# Mutating a minibinder against a Stappiaceae surface antigen domain

A methionine sits in a loop of the target, offering a flexible, oily side chain among polar neighbours. The target is a surface antigen domain-containing protein from Stappiaceae, possibly a single domain of it.

Target sequence: MLAACSPTASVKPDAQSNTVLTNQDQRLARGAFQNALEKSMSGKSVTWKNAATGASGSITPVKTWKTSAGVYCREYRERIRLASGQSQTNKGSACRSKGGTWQTA

Starting 91-residue binder: NNVSFDLESDSFSSDAAQFFYELLVENGVSDSDAILAAEVYADQTKDAYRERGYRGRVGARLMLDYFENEADKSDYQANLLKEILRRILAQ

Backbone model:
């Protein structure tokens, strides 16, 4: 899901590394991921922002297909802006599970 | 219910997706399923159209032929769209 764009979260409360996503950043990103793939037309982004860290990101579906088994899958573009101001982009695909949760392929 | 989209335009897939989405929602499909199905079917019919070069009612016939021949017979949303397209083509 976000593993390629989500380095190990830094231990808090001392010096903050703003080059990694915190656990809360990752939860927000996962929520936006599920929402985008479930409810967005291709080209329409869902964003998240953690006001506490300044990190943000977006998920944009770009293509949708249905497998021969009847499972919906989508390609998506992901952008992450780390607290440092560094940006990361990722492209991936995910398929909808029987429970309604999207899982990366 | 008239099909109203331009098969020649660069926006064809987007217009067809919106049209299929609205038809599915009007017929009781959940918002999420309608979004997903509409995008799949619009994209699939766009490729068939580009390959064959058909337009207008011929394009709608190609969409129906896709659902009758290529789509899974047990696919509820595909069966719903087949019935709607048959109705449109019968007008």
């Amino acid at each position: 899901m976000l593993a390629a764009c989500s380095p190990t979260a830094s231990v808090k409360p001392d010096a903050q590394s703003n080059t990694v996503l915190t656990n809360q950043d990752q939860r927000l990103a996962r929520g936006a991921f599920q929402n985008a793939l479930e409810k967005s037309m291709s080209g329409k982004s869902v964003t998240w922002k953690n006001a506490a860290t300044g990190a943000s990101g977006s998920i944009t579906p770009v293509k949708t297909w249905k497998t021969s088994a009847g499972v919906y899958c989508r390609e998506y573009r992901e952008r992450i802006r780390l607290a440092s101001g560094q940006s990361q982009t990722n492209k991936g695909s995910a398929c909808r599970s029987k429970g309604g949760t999207w899982q990366t392929a | 219910n008239n099909v109203s989209f331009d098969l020649e335009s660069d926006s064809f897939s987007s217009d067809a997706a919106q049209f299929f989405y609205e038809l599915l929602v009007e017929n009781g499909v959940s918002d999420s399923d309608a979004i997903l199905a509409a995008e799949v079917y619009a994209d699939q019919t766009k490729d068939a159209y580009r390959e064959r070069g058909y337009r207008g009612r011929v394009g709608a016939r190609l969409m129906l032929d896709y659902f009758e021949n290529e789509a899974d017979k047990s696919d509820y949303q595909a069966n719903l769209l087949k019935e709607i397209l048959r109705r449109i083509l019968a007008q």

All structures and binding outcomes here come from computational prediction, not from experiments. Each trial mutates the parent, meaning the best binder so far.

## Trial 1: Q18V+V40H+D75Y

Binder Val40, in helix 2, rests against target Thr64, Trp65, Lys66 and Tyr72; Gln18 grazes target Met41, and Asp75 grazes target Lys66. Probably, these mutations leave the binder holding the target far less tightly. No reliable docking emerges. Histidine may be too large and polar for valine's place, though its effect is not isolated.

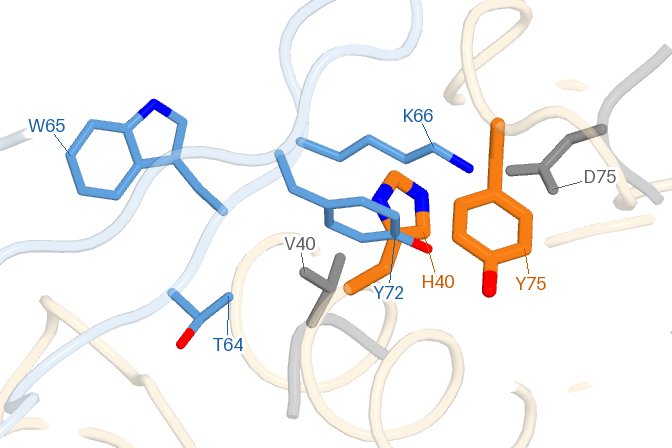
V40H and D75Y overlaid on the parent's pose near target Thr64, Trp65, Lys66 and Tyr72, with old side chains gray, new ones orange and target residues blue. In every panel, a dashed line is a polar contact in that particular model; the text goes by what most predictions agree on, which may be fewer bonds.

## Trial 2: D33E+V40A

Binder Asp33, in helix 2, forms a salt bridge with target Arg96, while Val40 lies against the Thr64 strand. The predicted affinity roughly equals the parent's, and the parent stays. Glu33 keeps the bridge, and Ala40 retains valine's partners except Lys66, suggesting that a small side chain suffices. Binder Glu39 loses its bonds to target Thr64 and Arg74.

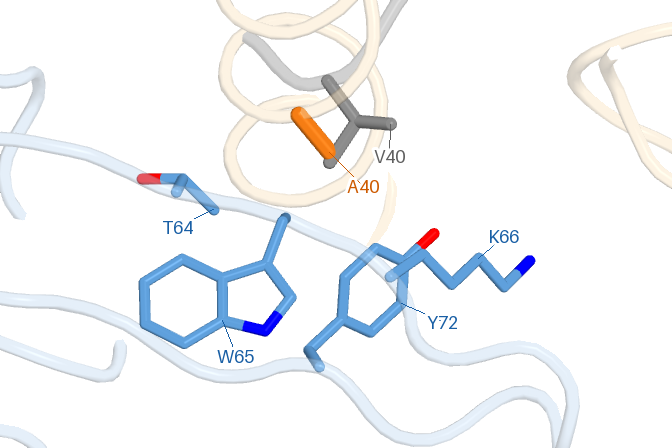
V40A beside target Thr64, Trp65, Lys66 and Tyr72.

## Trial 3: V40F+D75R

Binder Val40 and the loop residue Asp75 both reach target Lys66, the latter only just. This variant's modelled binding is judged worse than the parent's. Phe40 meets target Trp65, Lys66 and Tyr72 but loses Thr64, and Arg75 finds no lasting partner. The ring may fit poorly, or arginine may be repelled by Lys66.

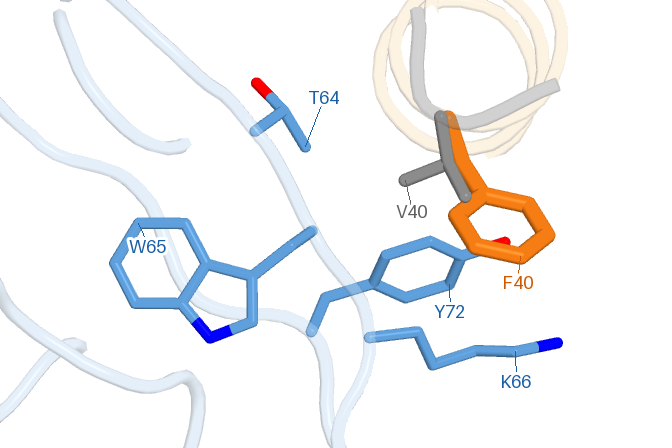
V40F beside target Thr64, Trp65, Lys66 and Tyr72.

## Trial 4: S32Y+E39K+Q77R

In binder helix 2, Ser32 hydrogen-bonds to target Glu38, while Glu39 contacts target Met41, hydrogen-bonds to Ser42 and Thr64, and pairs with Arg74. Binder Gln77, in helix 4, brushes target Lys66. These mutations are expected to loosen binding greatly. The complex has no dependable arrangement. Reversing the charge facing Arg74 is a plausible cause, as is crowding from Tyr32.

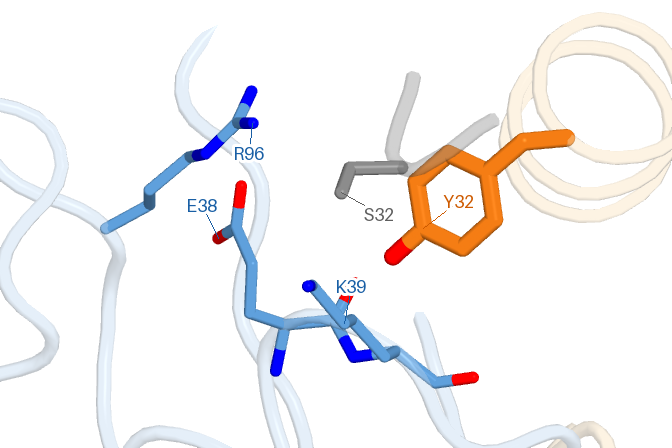
S32Y overlaid on the parent's pose near target Glu38, Lys39 and Arg96.

## Trial 5: I35A+L36K+E39R

Binder Ile35 leans on target Lys39 and Met41, Leu36 nestles among target Tyr72, Arg74, Arg96 and Trp102, and Glu39 pairs with target Arg74. Predicted affinity trails the parent's by a wide margin. The binder cannot be placed with confidence, perhaps because it trades hydrophobic surface for positive charges facing arginines.

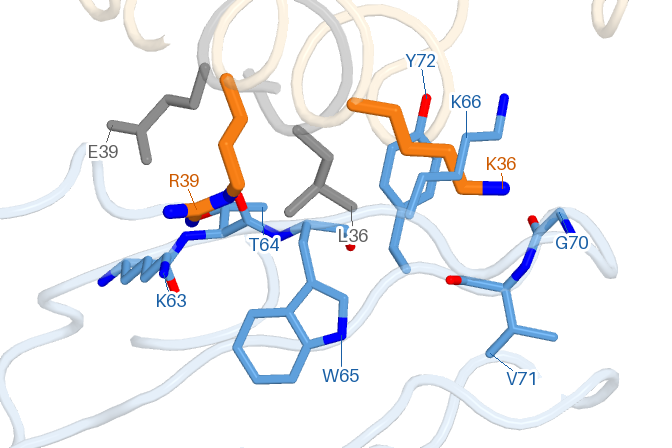
E39R and L36K overlaid on the parent's pose near target Thr64, Trp65, Lys66 and Tyr72.

## Trial 6: A37L+Y41R+D75P

Binder Ala37, in helix 2, skims target Tyr72, Tyr41 has no steady target partner, and Asp75 skims target Lys66. The variant's computed binding is judged much worse. Its placement is uncertain. The slight original contacts explain little; the mutations may disturb the binder's own fold.

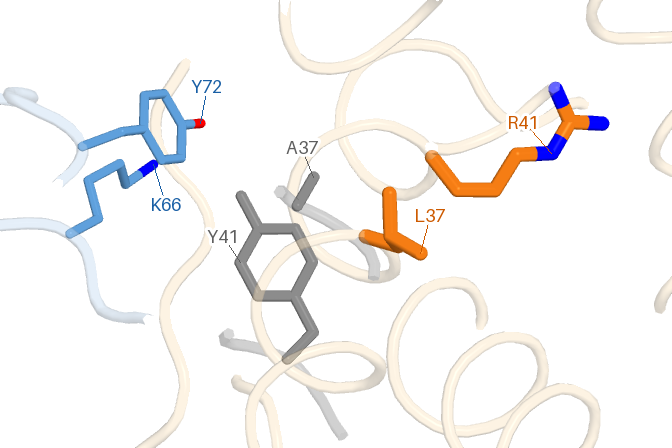
A37L and Y41R near target Lys66 and Tyr72.

## Trial 7: L36Y+E39R

Binder Leu36 fills the aromatic and arginine patch around target Trp102, and Glu39 bonds to target Ser42, Thr64 and Arg74. This pair probably leaves binding far weaker. No trustworthy pose results. Tyrosine may overfill the patch, and arginine cannot replace glutamate as a hydrogen-bond acceptor.

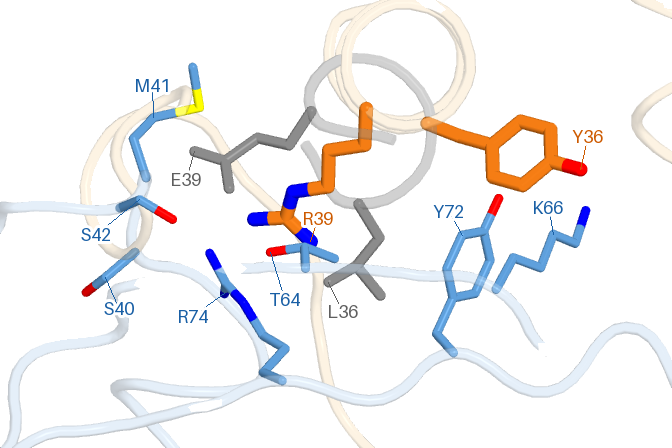
L36Y and E39R overlaid on the parent's pose near target Met41, Ser42, Thr64, Tyr72 and Arg74.

## Trial 8: I35R+E39R

Binder Ile35 and Glu39, a helical turn apart, both touch target Met41. The expected affinity falls far below the parent's. Docking is again unresolved. Every variant with a positive residue at binder position 39 fares this way, consistent with repulsion from target Arg74, although none carries that mutation alone.

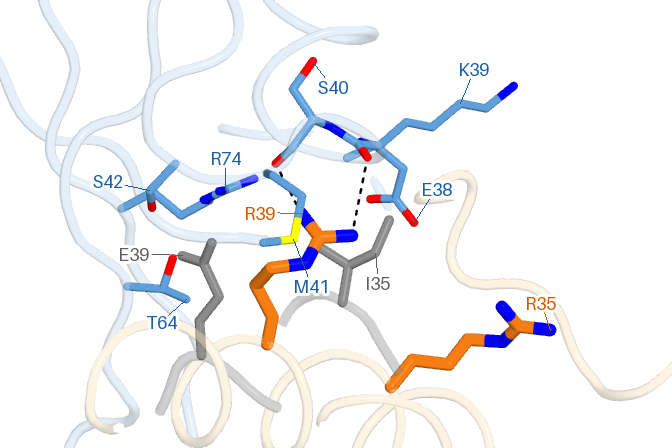
E39R and I35R near target Lys39, Met41, Ser42, Thr64 and Arg74.

## Trial 9: S11R+Q18R+A60L

Binder Ser11, in a loop, and Ala60, in helix 3, make no persistent target contact; Gln18, in helix 1, grazes target Met41. Modelled binding is judged better, and this variant becomes the parent. Arg11 brushes target Met41 and Lys44, while Arg18 and Leu60 have no steady partners. The pose shifts: binder Asp10 gains a backbone hydrogen bond to target Lys44, and Phe12 settles against target Met41. Covering more of the methionine may help, but no single mutation can be credited.

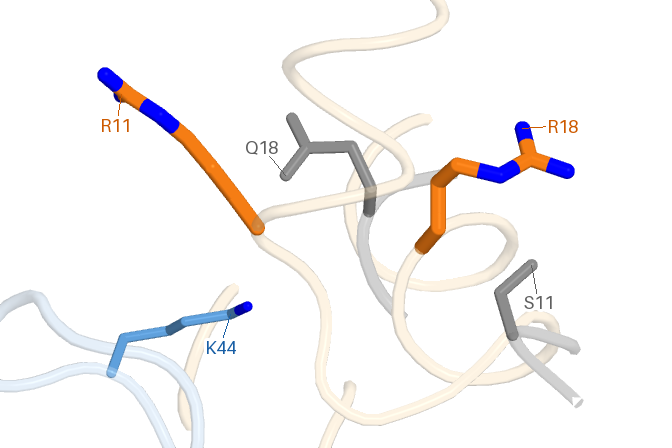
S11R and Q18R near target Lys44, with the old binder overlaid on the new pose.

## Trial 10: R52K+E70P

Binder Arg52 and Glu70 lie in loops, without steady target contacts. These mutations probably tighten binding, and both are carried forward into the new parent. Neither new residue engages the target, but binder Asn69 now hydrogen-bonds to the backbone of target Thr67 and Ser68, and Ala71 meets target Ala69. Proline may stiffen the loop in a useful shape, though R52K could also contribute.

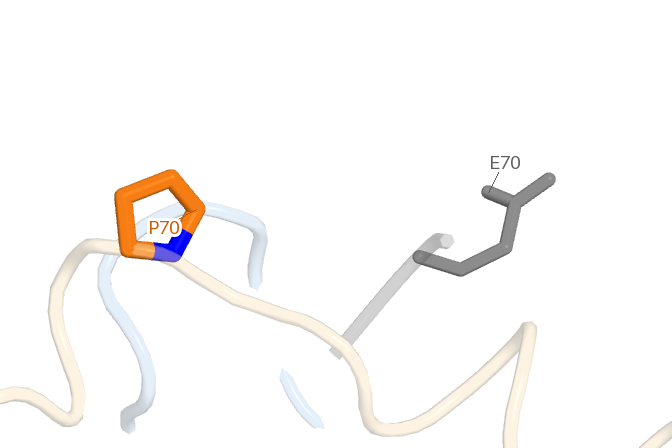
E70P, with the old binder overlaid on the new pose and no target residue close enough to draw.

## Trial 11: F20L+Q44K+R61Q

Binder Phe20, Gln44 and Arg61, in helices 1, 2 and 3 respectively, have no lasting target partners. The computed affinity lags far behind the parent's. No convincing complex forms. Interface contacts cannot explain this; altered packing between the binder's helices might.

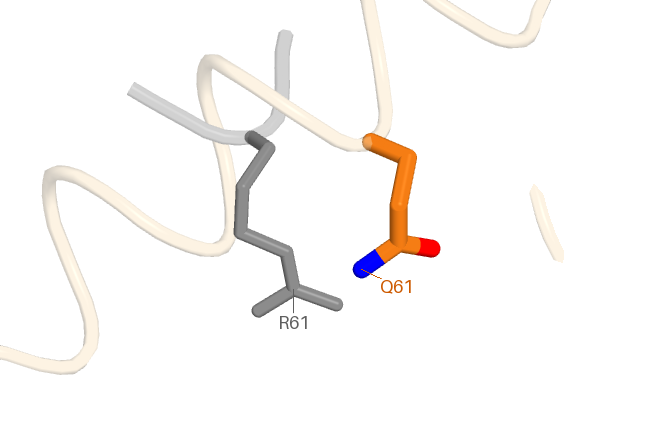
R61Q overlaid on the parent's pose, with no target residue close enough to draw.

## Trial 12: S4A+I35V+D72F

Binder Ser4, in strand 1, pairs backbones with target Thr47; Ile35 touches target Lys39 and Met41; and the loop residue Asp72 forms a salt bridge with target Lys66. Predicted binding is judged far worse. Val35 keeps its partners, but Ala4 and Phe72 lose theirs, and the pose shifts. Binder Phe5 leaves target Val46, while Tyr66 and Phe67 leave target Lys66. Releasing both flanks of the interface likely accounts for the decline.

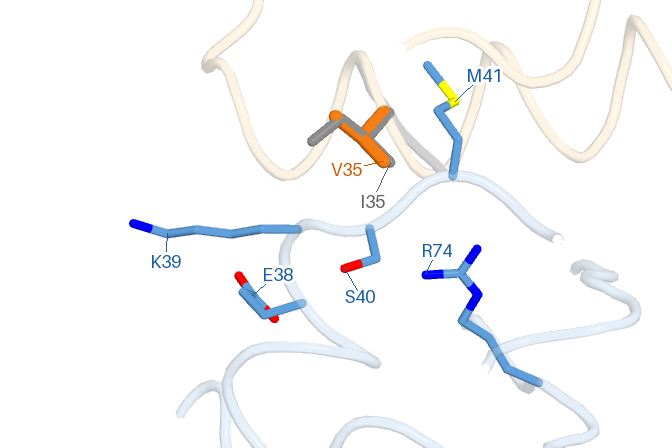
I35V near target Glu38, Lys39, Met41 and Arg74.

## Trial 13: V29S+E51R+S74N

Binder Val29 and Ser74, in loops, and Glu51, in helix 2, make no steady target contact. These mutations are predicted to weaken the hold considerably. The replacements also stay unengaged. Binder Glu39 regains its earlier bonds to target Thr64 and Arg74, and Asp75 bridges to target Lys66. However, binder Tyr21 loses target Met41, and Tyr66 and Phe67 lose target Lys66. The added polar bonds apparently cannot compensate.

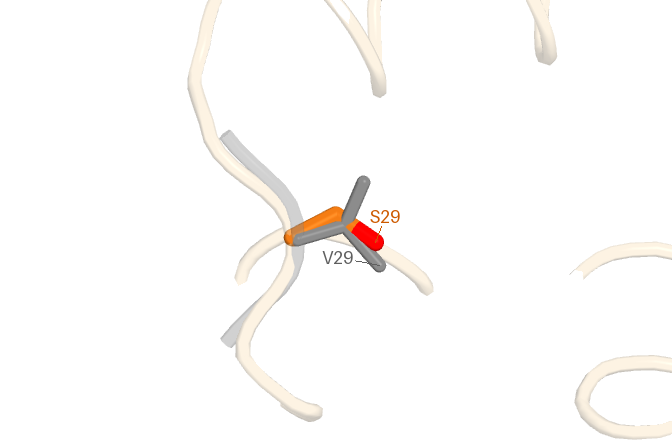
V29S, with no target residue close enough to draw.

## Trial 14: S4L+D33E

Binder Ser4 hydrogen-bonds with target Thr47, and Asp33 pairs with target Arg96. The modelled affinity trails the parent's badly. Leu4 keeps the backbone pairing but drops the additional hydrogen bond, and Glu33 merely brushes target Tyr72 and Arg96. The gains and losses of trial 13 recur. D33E appeared harmless in trial 2, so its effect may depend on the pose, or S4L may be responsible.

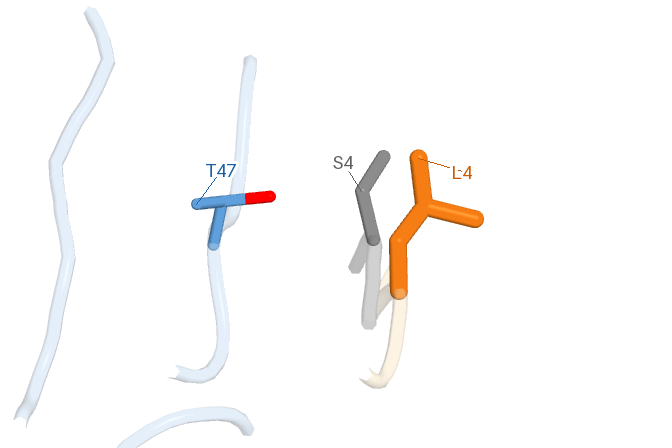
S4L beside target Thr47.

## Trial 15: D10P+D31K+Q77Y

Binder Asp10 makes a backbone hydrogen bond to target Lys44; Asp31, in helix 2, and Gln77 have no steady partners. Expected binding is judged much poorer. The binder docks differently, with Tyr77 against target Thr64 and Tyr72, and neither Pro10 nor Lys31 engaged. Proline may distort its loop, or the new tyrosine may favor a competing pose.

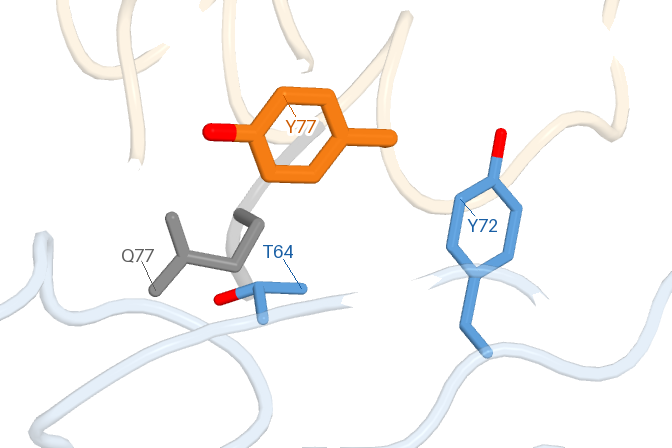
Q77Y near target Thr64 and Tyr72, with the old binder overlaid on the new pose.

## Trial 16: E8V+A38I

Binder Glu8, in a loop, forms a salt bridge with target Lys44, and Ala38, in helix 2, skims target Met41. Probably, this pair leaves the binder attached far less tightly. Val8 exchanges the bridge for packing and backbone pairing with target Ser45, while Ile38 still only skims Met41. Binder Tyr21, Tyr66 and Phe67 again lose their contacts, which, with the missing bridge, may explain the result.

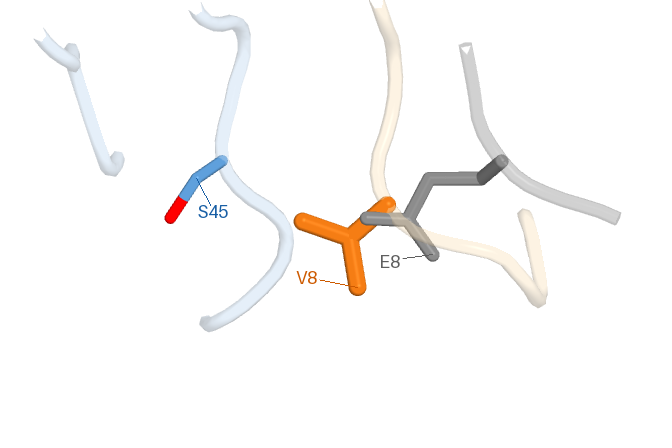
E8V beside target Ser45, with the old binder overlaid on the new pose.

## What the target favors

The best design comes from trial 10 and carries S11R+Q18R+R52K+A60L+E70P. Its interface is confidently modelled, and its predicted binding is far better than the starting binder's.

Final sequence: NNVSFDLESDRFSSDAARFFYELLVENGVSDSDAILAAEVYADQTKDAYREKGYRGRVGLRLMLDYFENPADKSDYQANLLKEILRRILAQ

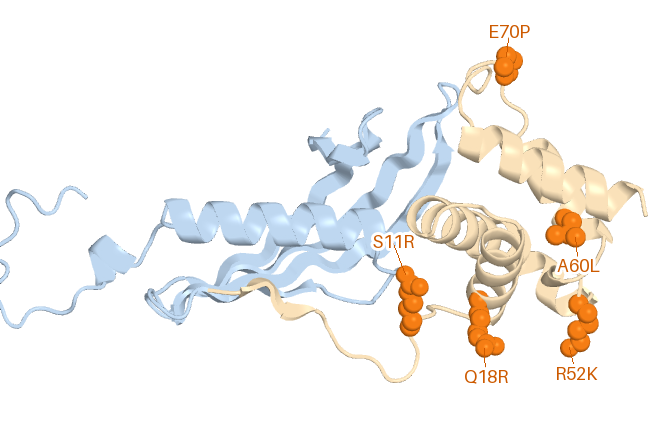
The final complex, with the target pale blue, the binder pale orange and side chains that differ from the start as orange spheres.

The predictions favor an intact helix 2 at the centre. Binder position 36 suits leucine against target Tyr72 and Trp102, position 35 an aliphatic residue beside target Met41, and position 40 a small one such as valine or alanine. Binder Ser32 and Asp33 complement target Glu38 and Arg96, while Glu39 hydrogen-bonds to target Ser42.

On one flank, the favored design pairs its first strand with target Thr47 and Lys49, offers Glu8 to target Lys44, and covers target Met41 with Phe12 and Tyr21. On the other, binder Tyr66, Phe67 and Asp72 hold target Lys66, and Asn69 bonds to the adjoining target backbone.

With the caveat that every mutation was tried in combination, the predictions argue against positive charge at binder positions 35, 36 and 39, bulky rings at 32, 36 and 40, and new polar bonds gained at the expense of the flanking aromatic contacts. Residues away from the interface also need care, since mutating them moves predicted binding in both directions.